Interviewer: The target is a GrpB family protein from Actinomycetes.

Target sequence: MSLEVVAWSPDWAVRFEEVAEVLRGAVADIPGARVEHVGSTSVPGLAAKPILDIDVIVEREHVPEAVGALERVGYVHRGDLGVADREAFHAPDTAPRRHVYVCVAGTMNVRNHLAVRDVLRRDEGLREAYADVKRALADDPAMDMDVYLAGKSAVVQEVLRASGEFTDDELLAIHRLNDPSA

Starting minibinder sequence: MKNIDIELLSVRAEGPVIRMRFRLPDGREAEVEVGADYTFEVPLEDPEVAEFVAEHVDHALDAIDNGLKPPHSR

A model of the two together, with the target as the first chain:
Amino acid sequence: MSLEVVAWSPDWAVRFEEVAEVLRGAVADIPGARVEHVGSTSVPGLAAKPILDIDVIVEREHVPEAVGALERVGYVHRGDLGVADREAFHAPDTAPRRHVYVCVAGTMNVRNHLAVRDVLRRDEGLREAYADVKRALADDPAMDMDVYLAGKSAVVQEVLRASGEFTDDELLAIHRLNDPSA
Amino acid sequence: MKNIDIELLSVRAEGPVIRMRFRLPDGREAEVEVGADYTFEVPLEDPEVAEFVAEHVDHALDAIDNGLKPPHSR
């Protein structure tokens, strides 16, 4: 079963802050811990599935403590699920439905999440280009999925370049991870 | 809230779908086909197991969307 893409709702920002209050309380004693709303639900005006994406960002040495903190407030640790520097959790309820991760500060995962969010929040043209590419690719049911993923990768590259936060070598590395033909 | 032991075995783009395979708690394998706009159905009758599989599919798709390497067979 899957949720459908819907228009952006200001309720998502409200629900994020409610979840974040709990998470911030849980990690309050961890130096430098941050709780961030990321993904498409964090971008006003961008249609998304109504599943919040939330990063709890800590220094690497604090990951075990952050995992324990989330467990104490009812999250079930799932491990990294094969994605380096990101620990996944099952949330204790679906109000709201959410993906919560403990992430290592300064790593490519976190830098990518924050850069995409921040660019799409401030740049309506790129936000619309991002949305348009997804719609055009999705409207072709016979489309090869490798072609679909390459098209999404191209618009993400434009977004990351606009952030000014990545070197050309870093952008190339991300491109190679996202393009099965590279 | 209990921990259901599900393992993502592989993620492969195959024509019009991304095909994901999982090992279930009872040792059987399940396969989910993910289409355009990341739509999918989980072909399992046990709703608790199906929900956990759906959650794993969502996590893997989130990784793909954010330019992270999705898990491969282990």
């Amino acid at each position: 079963m899957s949720l459908e893409v819907v228009a952006w709702s200001p309720d998502w920002a409200v629900r994020f802050e409610e979840v974040a209050e709990v998470l911030r309380g849980a990690v309050a004693d961890i130096p430098g811990a941050r709780v961030e709303h990321v993904g498409s639900t964090s971008v006003p005006g961008l249609a998304a599935k109504p599943i919040l994406d939330i990063d709890v960002i800590v220094e690497r040495e604090h990951v075990p403590e952050a995992v324990g903190a989330l467990e104490r407030v009812g999250y079930v640790h799932r491990g990294d699920l094969g994605v380096a520097d990101r620990e996944a959790f099952h949330a204790p309820d679906t109000a709201p439905r959410r993906h919560v991760y403990v992430c290592v500060a300064g790593t490519m995962n976190v830098r990518n999440h924050l850069a995409v969010r921040d660019v799409l929040r401030r740049d309506e043209g790129l936000r619309e280009a991002y949305a348009d590419v997804k719609r055009a690719l999705a409207d072709d049911p016979a489309m090869d999925m490798d072609v679909y993923l390459a098209g999404k990768s191209a618009v993400v590259q434009e977004v990351l370049r606009a952030s000014g936060e990545f070197t050309d070598d870093e952008l190339l590395a991300i491109h190679r991870l996202n393009d099965p033909s590279a | 809230m209990k921990n259901i032991d599900i393992e993502l075995l592989s993620v492969r783009a195959e024509g019009p779908v991304i095909r994901m395979r999982f090992r279930l708690p009872d040792g059987r394998e399940a396969e989910v086909e993910v289409g355009a706009d990341y739509t999918f159905e989980v072909p399992l009758e046990d709703p608790e197991v199906a929900e956990f599989v759906a959650e794993h599919v969502d996590h893997a798709l989130d990784a793909i969307d954010n330019g992270l390497k999705p898990p491969h067979s282990r």

Every structure and outcome discussed here is a model's prediction rather than an experimental measurement.

The first step is D62S, in the binder's helix. How does it fare?

Designer: Computed binding is about the same. D62 forms a salt bridge with target R86 but sits near the like charge of target D53. Serine gives up the bridge and hydrogen-bonds to D53, so the loss and the relief may cancel. The starting design remains the current lead.

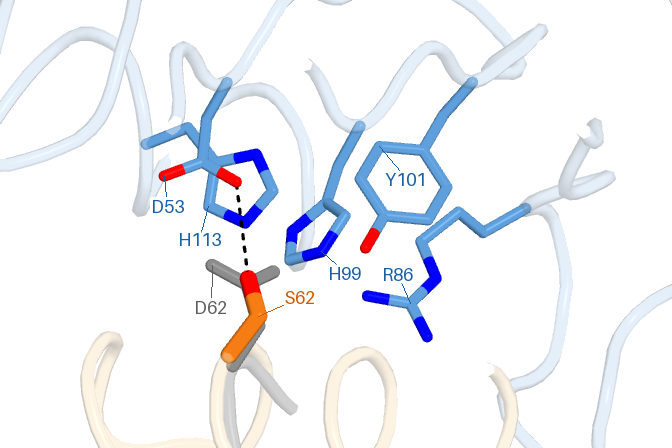
D62S near target D53, R86, H99, Y101 and H113, with the old side chain gray, the new one orange and target residues blue. Dashes in these pictures mark polar contacts in a single prediction; the text follows the consensus of the predictions, so the two can differ.

Interviewer: What about F40H/F52L, in a loop and the helix respectively?

Designer: The pair ties with the current lead in silico and is not kept. Binder position 40 only grazes target M1 and S2 with either ring. F52 rests against target R78 and H90, whereas the smaller leucine just brushes R78, a loss that seems tolerable here.

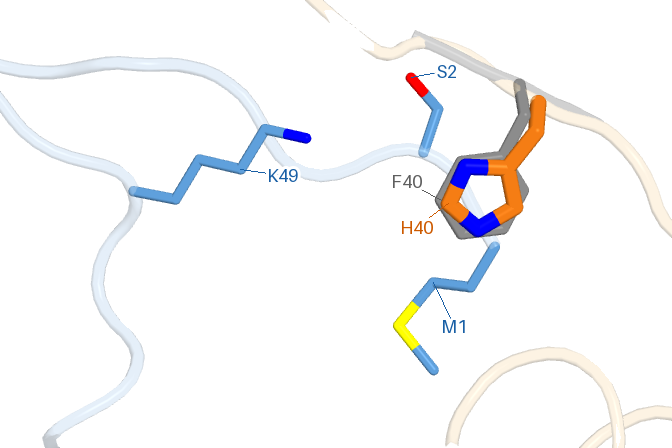
F40H beside target M1, S2 and K49.

Interviewer: And the loop mutation L68V?

Designer: It is predicted to bind about as well. Valine is shorter but still hydrophobic, and it keeps leucine's contacts with target V83 and N109. L68 stays.

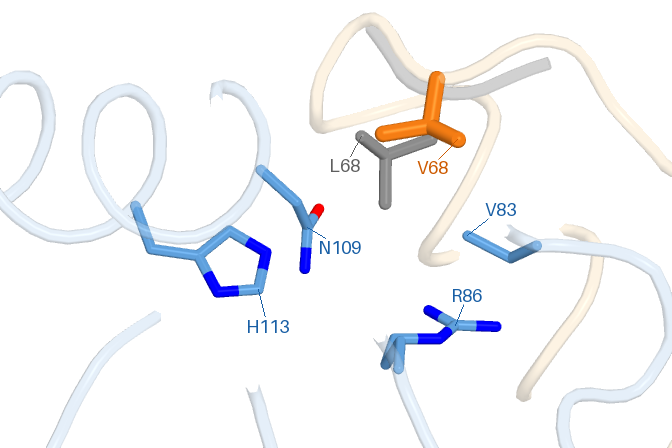
L68V with target V83, R86, N109 and H113.

Interviewer: What does N66E do in the helix?

Designer: By the score, very little, so it is set aside. Like asparagine, glutamate has a backbone hydrogen bond with target N112 and both hydrogen-bonds to and leans on target H113. Nearby, binder D62 trades its salt bridge with target R86 for a hydrogen bond to target H99.

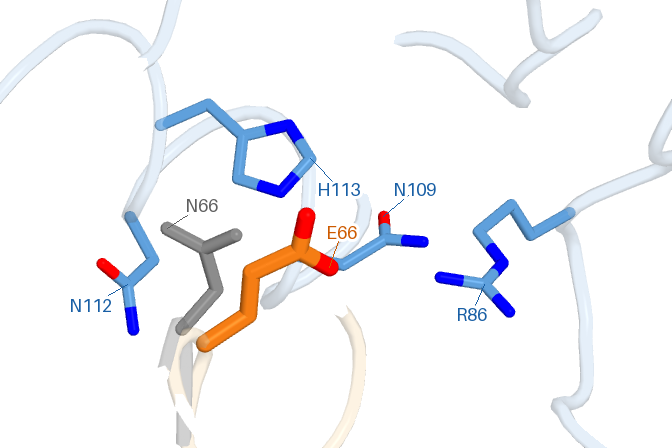
N66E among target R86, N109, N112 and H113.

Interviewer: How does G35S, in a loop, compare?

Designer: Computed binding holds steady. Glycine only skims target M145, and serine's added hydroxyl finds no new partner on the target. The current lead is unchanged.

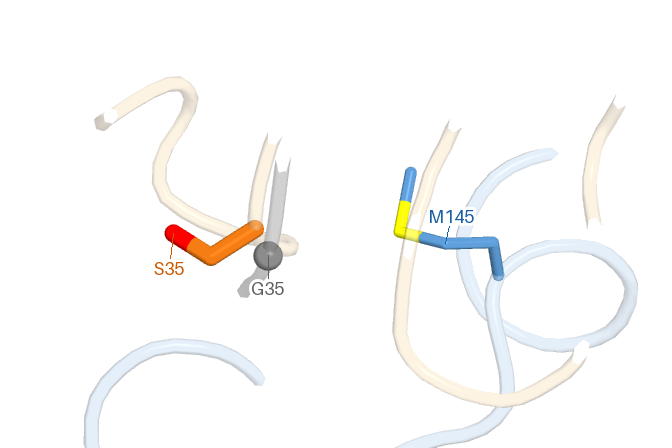
G35S next to target M145.

Interviewer: Next is N3G/A54Y, in the opening loop and the helix.

Designer: It comes out level in silico and is dropped. Glycine loses N3's hydrogen bond to target R78 and its contact with target V76, while the large tyrosine settles against target M1, which alanine hardly reaches. These effects could offset each other, or both could be small.

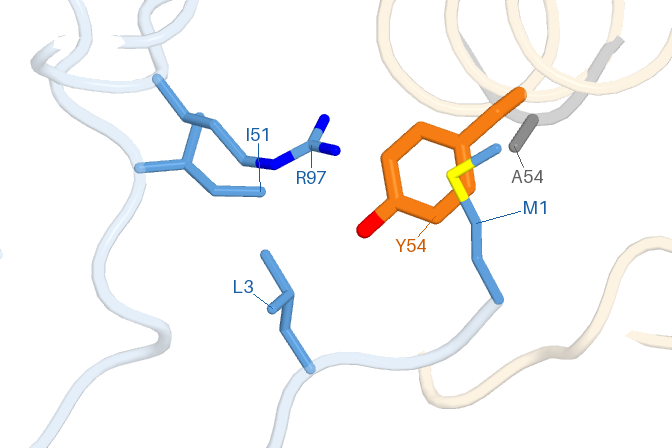
A54Y with target M1, L3, I51 and R97.

Interviewer: What happens with D37I/N66H, another loop and helix pair?

Designer: Predicted binding is much the same, and neither is kept. Isoleucine lies against target A138, which D37 only brushes. Histidine keeps the backbone hydrogen bond with target N112 and sits against target G39 and H113, though without asparagine's hydrogen bond to H113. Binder F40 also closes in on target M1.

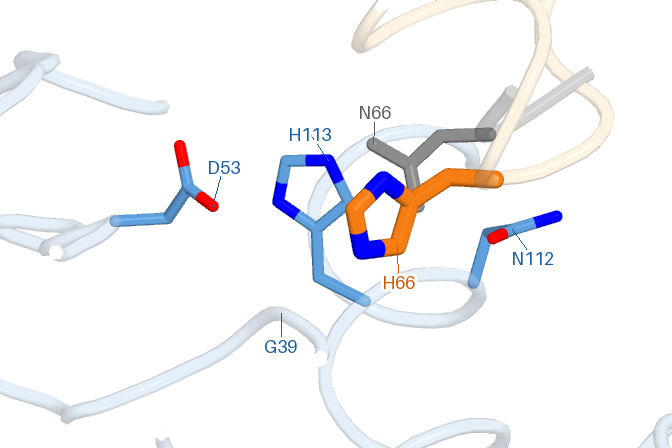
N66H near target G39, D53, N112 and H113.

Interviewer: And F40T on its own?

Designer: It is neither superior nor inferior by the score, so F40 stays. Small, polar threonine grazes target M1 and S2 as phenylalanine does, losing only a faint touch on target K49. The ring appears to contribute little.

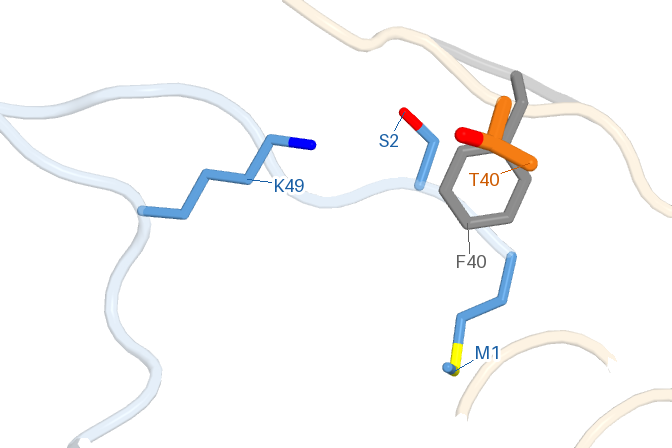
F40T beside target M1, S2 and K49.

Interviewer: How about E55K, in the helix?

Designer: Computed binding goes down sharply, and the mutation is rejected. E55 forms a salt bridge with target R78, and it hydrogen-bonds to and rests on target H90. The lysine variant cannot be placed on the target with confidence, so its contacts are unknown. The likely cause is that a positive side chain turns attraction to R78 into repulsion.

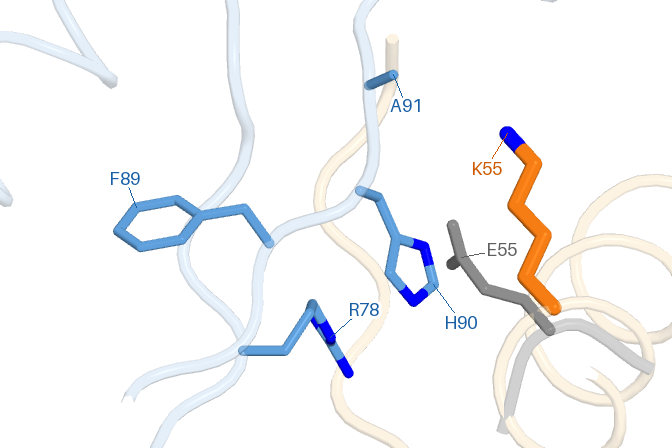
E55K with target R78, F89, H90 and A91.

Interviewer: What does F40L give?

Designer: Another draw in silico, leaving the current lead in place. Leucine just skims target M1, and binder D62 gains a hydrogen bond and packing with target H99. Aromatic, polar and aliphatic residues all fare alike at position 40, which suggests it is peripheral.

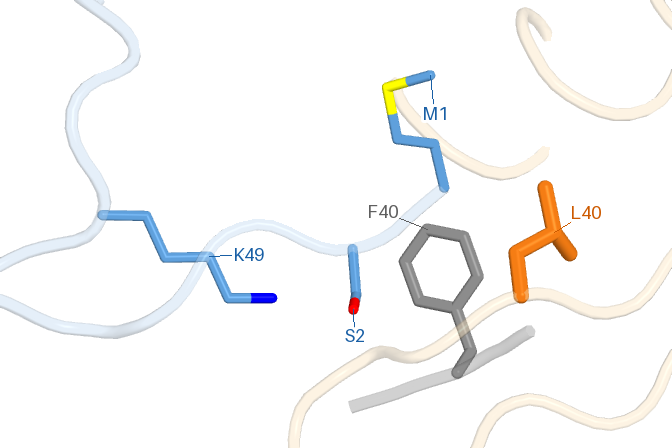
F40L near target M1, S2 and K49.

Interviewer: And D58E, in the helix?

Designer: It outperforms the current lead in silico by a wide margin. Aspartate merely rests against target H99, while glutamate also hydrogen-bonds to it. The charge is the same, so the extra methylene probably supplies the reach for that bond. Packing also appears between binder N3 and target R78, binder E51 and target H90, and binder L68 and target M108, so the benefit may extend across the interface. This design becomes the current lead.

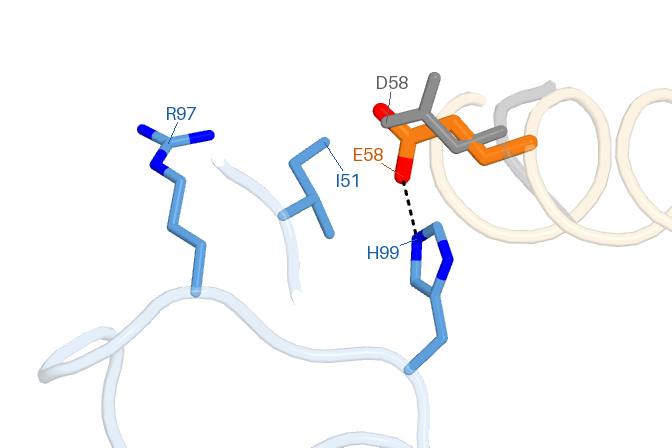
D58E with target I51, R97 and H99.

Interviewer: On that background, what does M1Q/I18L do?

Designer: The pair is predicted to bind better, and both mutations join D58E in the current lead. At the binder's N-terminus, glutamine lies on target V76 as methionine does. In the second strand, leucine keeps isoleucine's contact with target M145 but loses target L149. Elsewhere, binder A63 gains contact with target V83, and binder K69 leaves target N178. These shifts do not clearly explain the gain, and neither mutation can be credited alone.

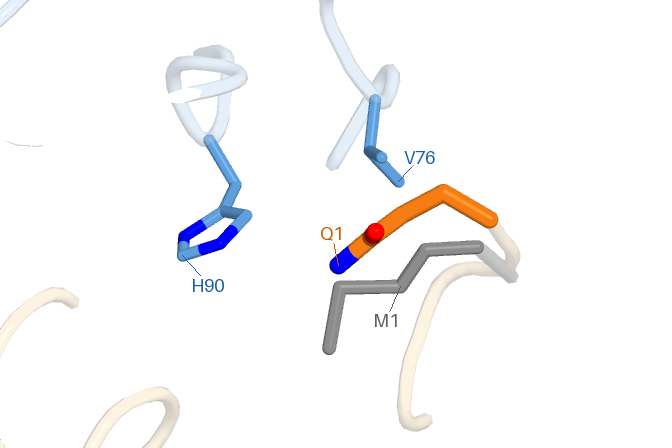
Binder M1Q beside target V76 and H90.

Interviewer: What about N3E/I64Y, in the opening loop and the helix?

Designer: It is far inferior by the score and is discarded. N3 hydrogen-bonds to and lies against target R78, but glutamate makes no lasting contact, despite its complementary charge. Tyrosine presses on target L149, which I64 hardly touches. Meanwhile, binder A63 and L68 lose their packing with target V83, and binder N66 with target N112. Losing N3's contacts is tolerated in N3G/A54Y, so the bulky tyrosine may be shifting the helix, but this step cannot separate the two mutations.

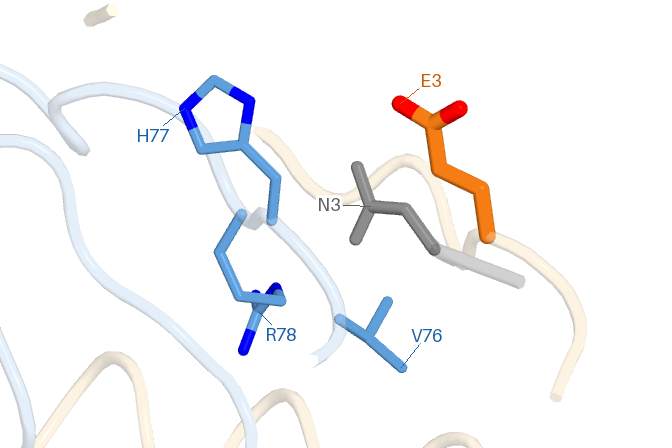
N3E near target V76, H77 and R78.

Interviewer: How does F52Y fare in the helix?

Designer: Computed binding hardly moves, so F52 stays. Tyrosine preserves the backbone hydrogen bond with target R78 and the packing against target R78 and H90, with no evident gain from its hydroxyl. Binder A63 loses contact with target V83, which suggests that contact is not decisive.

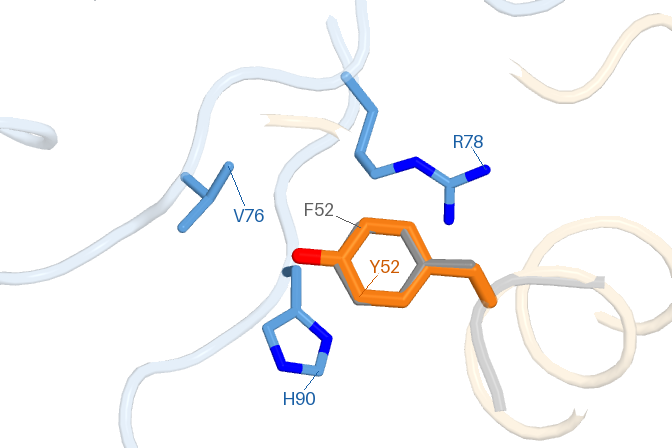
F52Y with target V76, R78 and H90.

Interviewer: And the helix pair E58D/N66E?

Designer: It underperforms heavily in silico and is not kept. Aspartate still touches target H99 but loses the hydrogen bond, while E66 retains the bonds with target N112 and H113. Binder H59 loses its backbone hydrogen bond with target R86, and binder D62 exchanges its links to target R86 and H113 for a hydrogen bond to target Y101. Since N66E alone is neutral on the starting design and D58E alone is a large gain, shortening residue 58 is the likelier cause.

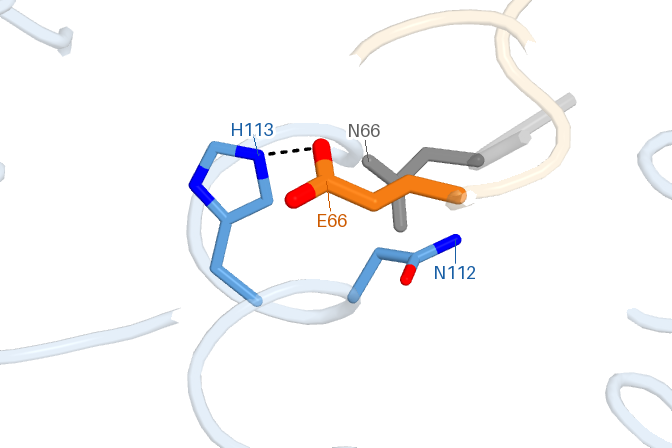
N66E beside target N112 and H113.

Interviewer: What does the loop mutation D37P do?

Designer: It is predicted to bind much worse, so D37 stays. In the current lead, D37 has a backbone hydrogen bond with target K49 and rests on target A138. Proline touches target A138 and Y148 but lacks that bond. Farther away, binder N3's packing and F52's backbone bond with target R78 disappear, as does binder A63's contact with target V83. Isoleucine is tolerated here in an earlier pair, so proline's rigid ring and missing amide hydrogen may be the problem, reshaping the loop and how the binder sits.

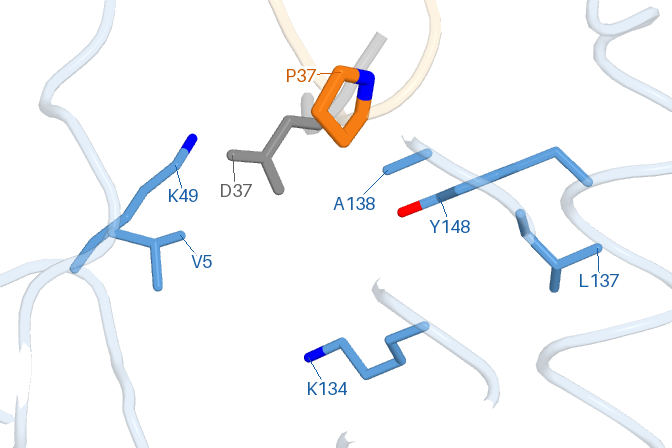
D37P among target V5, K49, K134, L137, A138 and Y148.

Interviewer: Which design is best overall?

Designer: The one carrying M1Q/I18L/D58E. It is predicted to bind far better than the start, and its interface is modelled with confidence.

Final sequence: QKNIDIELLSVRAEGPVLRMRFRLPDGREAEVEVGADYTFEVPLEDPEVAEFVAEHVEHALDAIDNGLKPPHSR

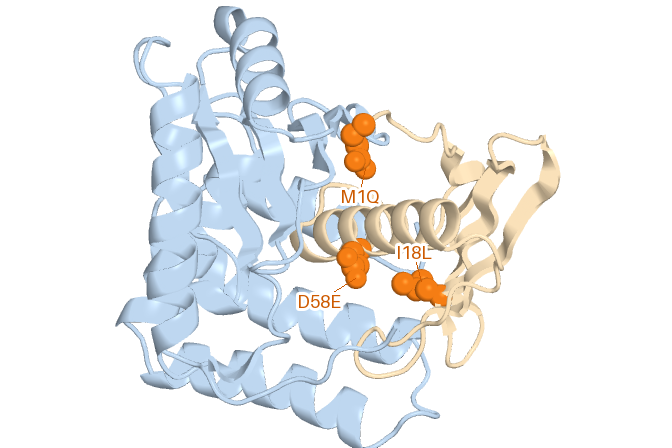
The final complex, with the target pale blue, the binder pale orange and the M1Q/I18L/D58E side chains as orange spheres.

Interviewer: What does this target want from a binder?

Designer: The predictions most clearly favor two glutamates on the binder's helix: E55 to pair with target R78 and H90, and E58, long enough to hydrogen-bond to target H99. They also favor Q1 and L18 together, against target V76 and M145.

Other modelled contacts go untested. Binder H59 nestles among target L81, A88, H99 and Y101, binder D65 forms a salt bridge with target K152, and binder G15 bonds backbone to backbone with target M145.

There is latitude elsewhere on the binder. Position 40 accepts varied side chains, 52 either phenylalanine or tyrosine, 62 aspartate or serine, 66 asparagine or glutamate, and 68 leucine or valine. The predictions disfavor lysine at 55, the shorter aspartate at 58, proline at 37 and the combination N3E/I64Y.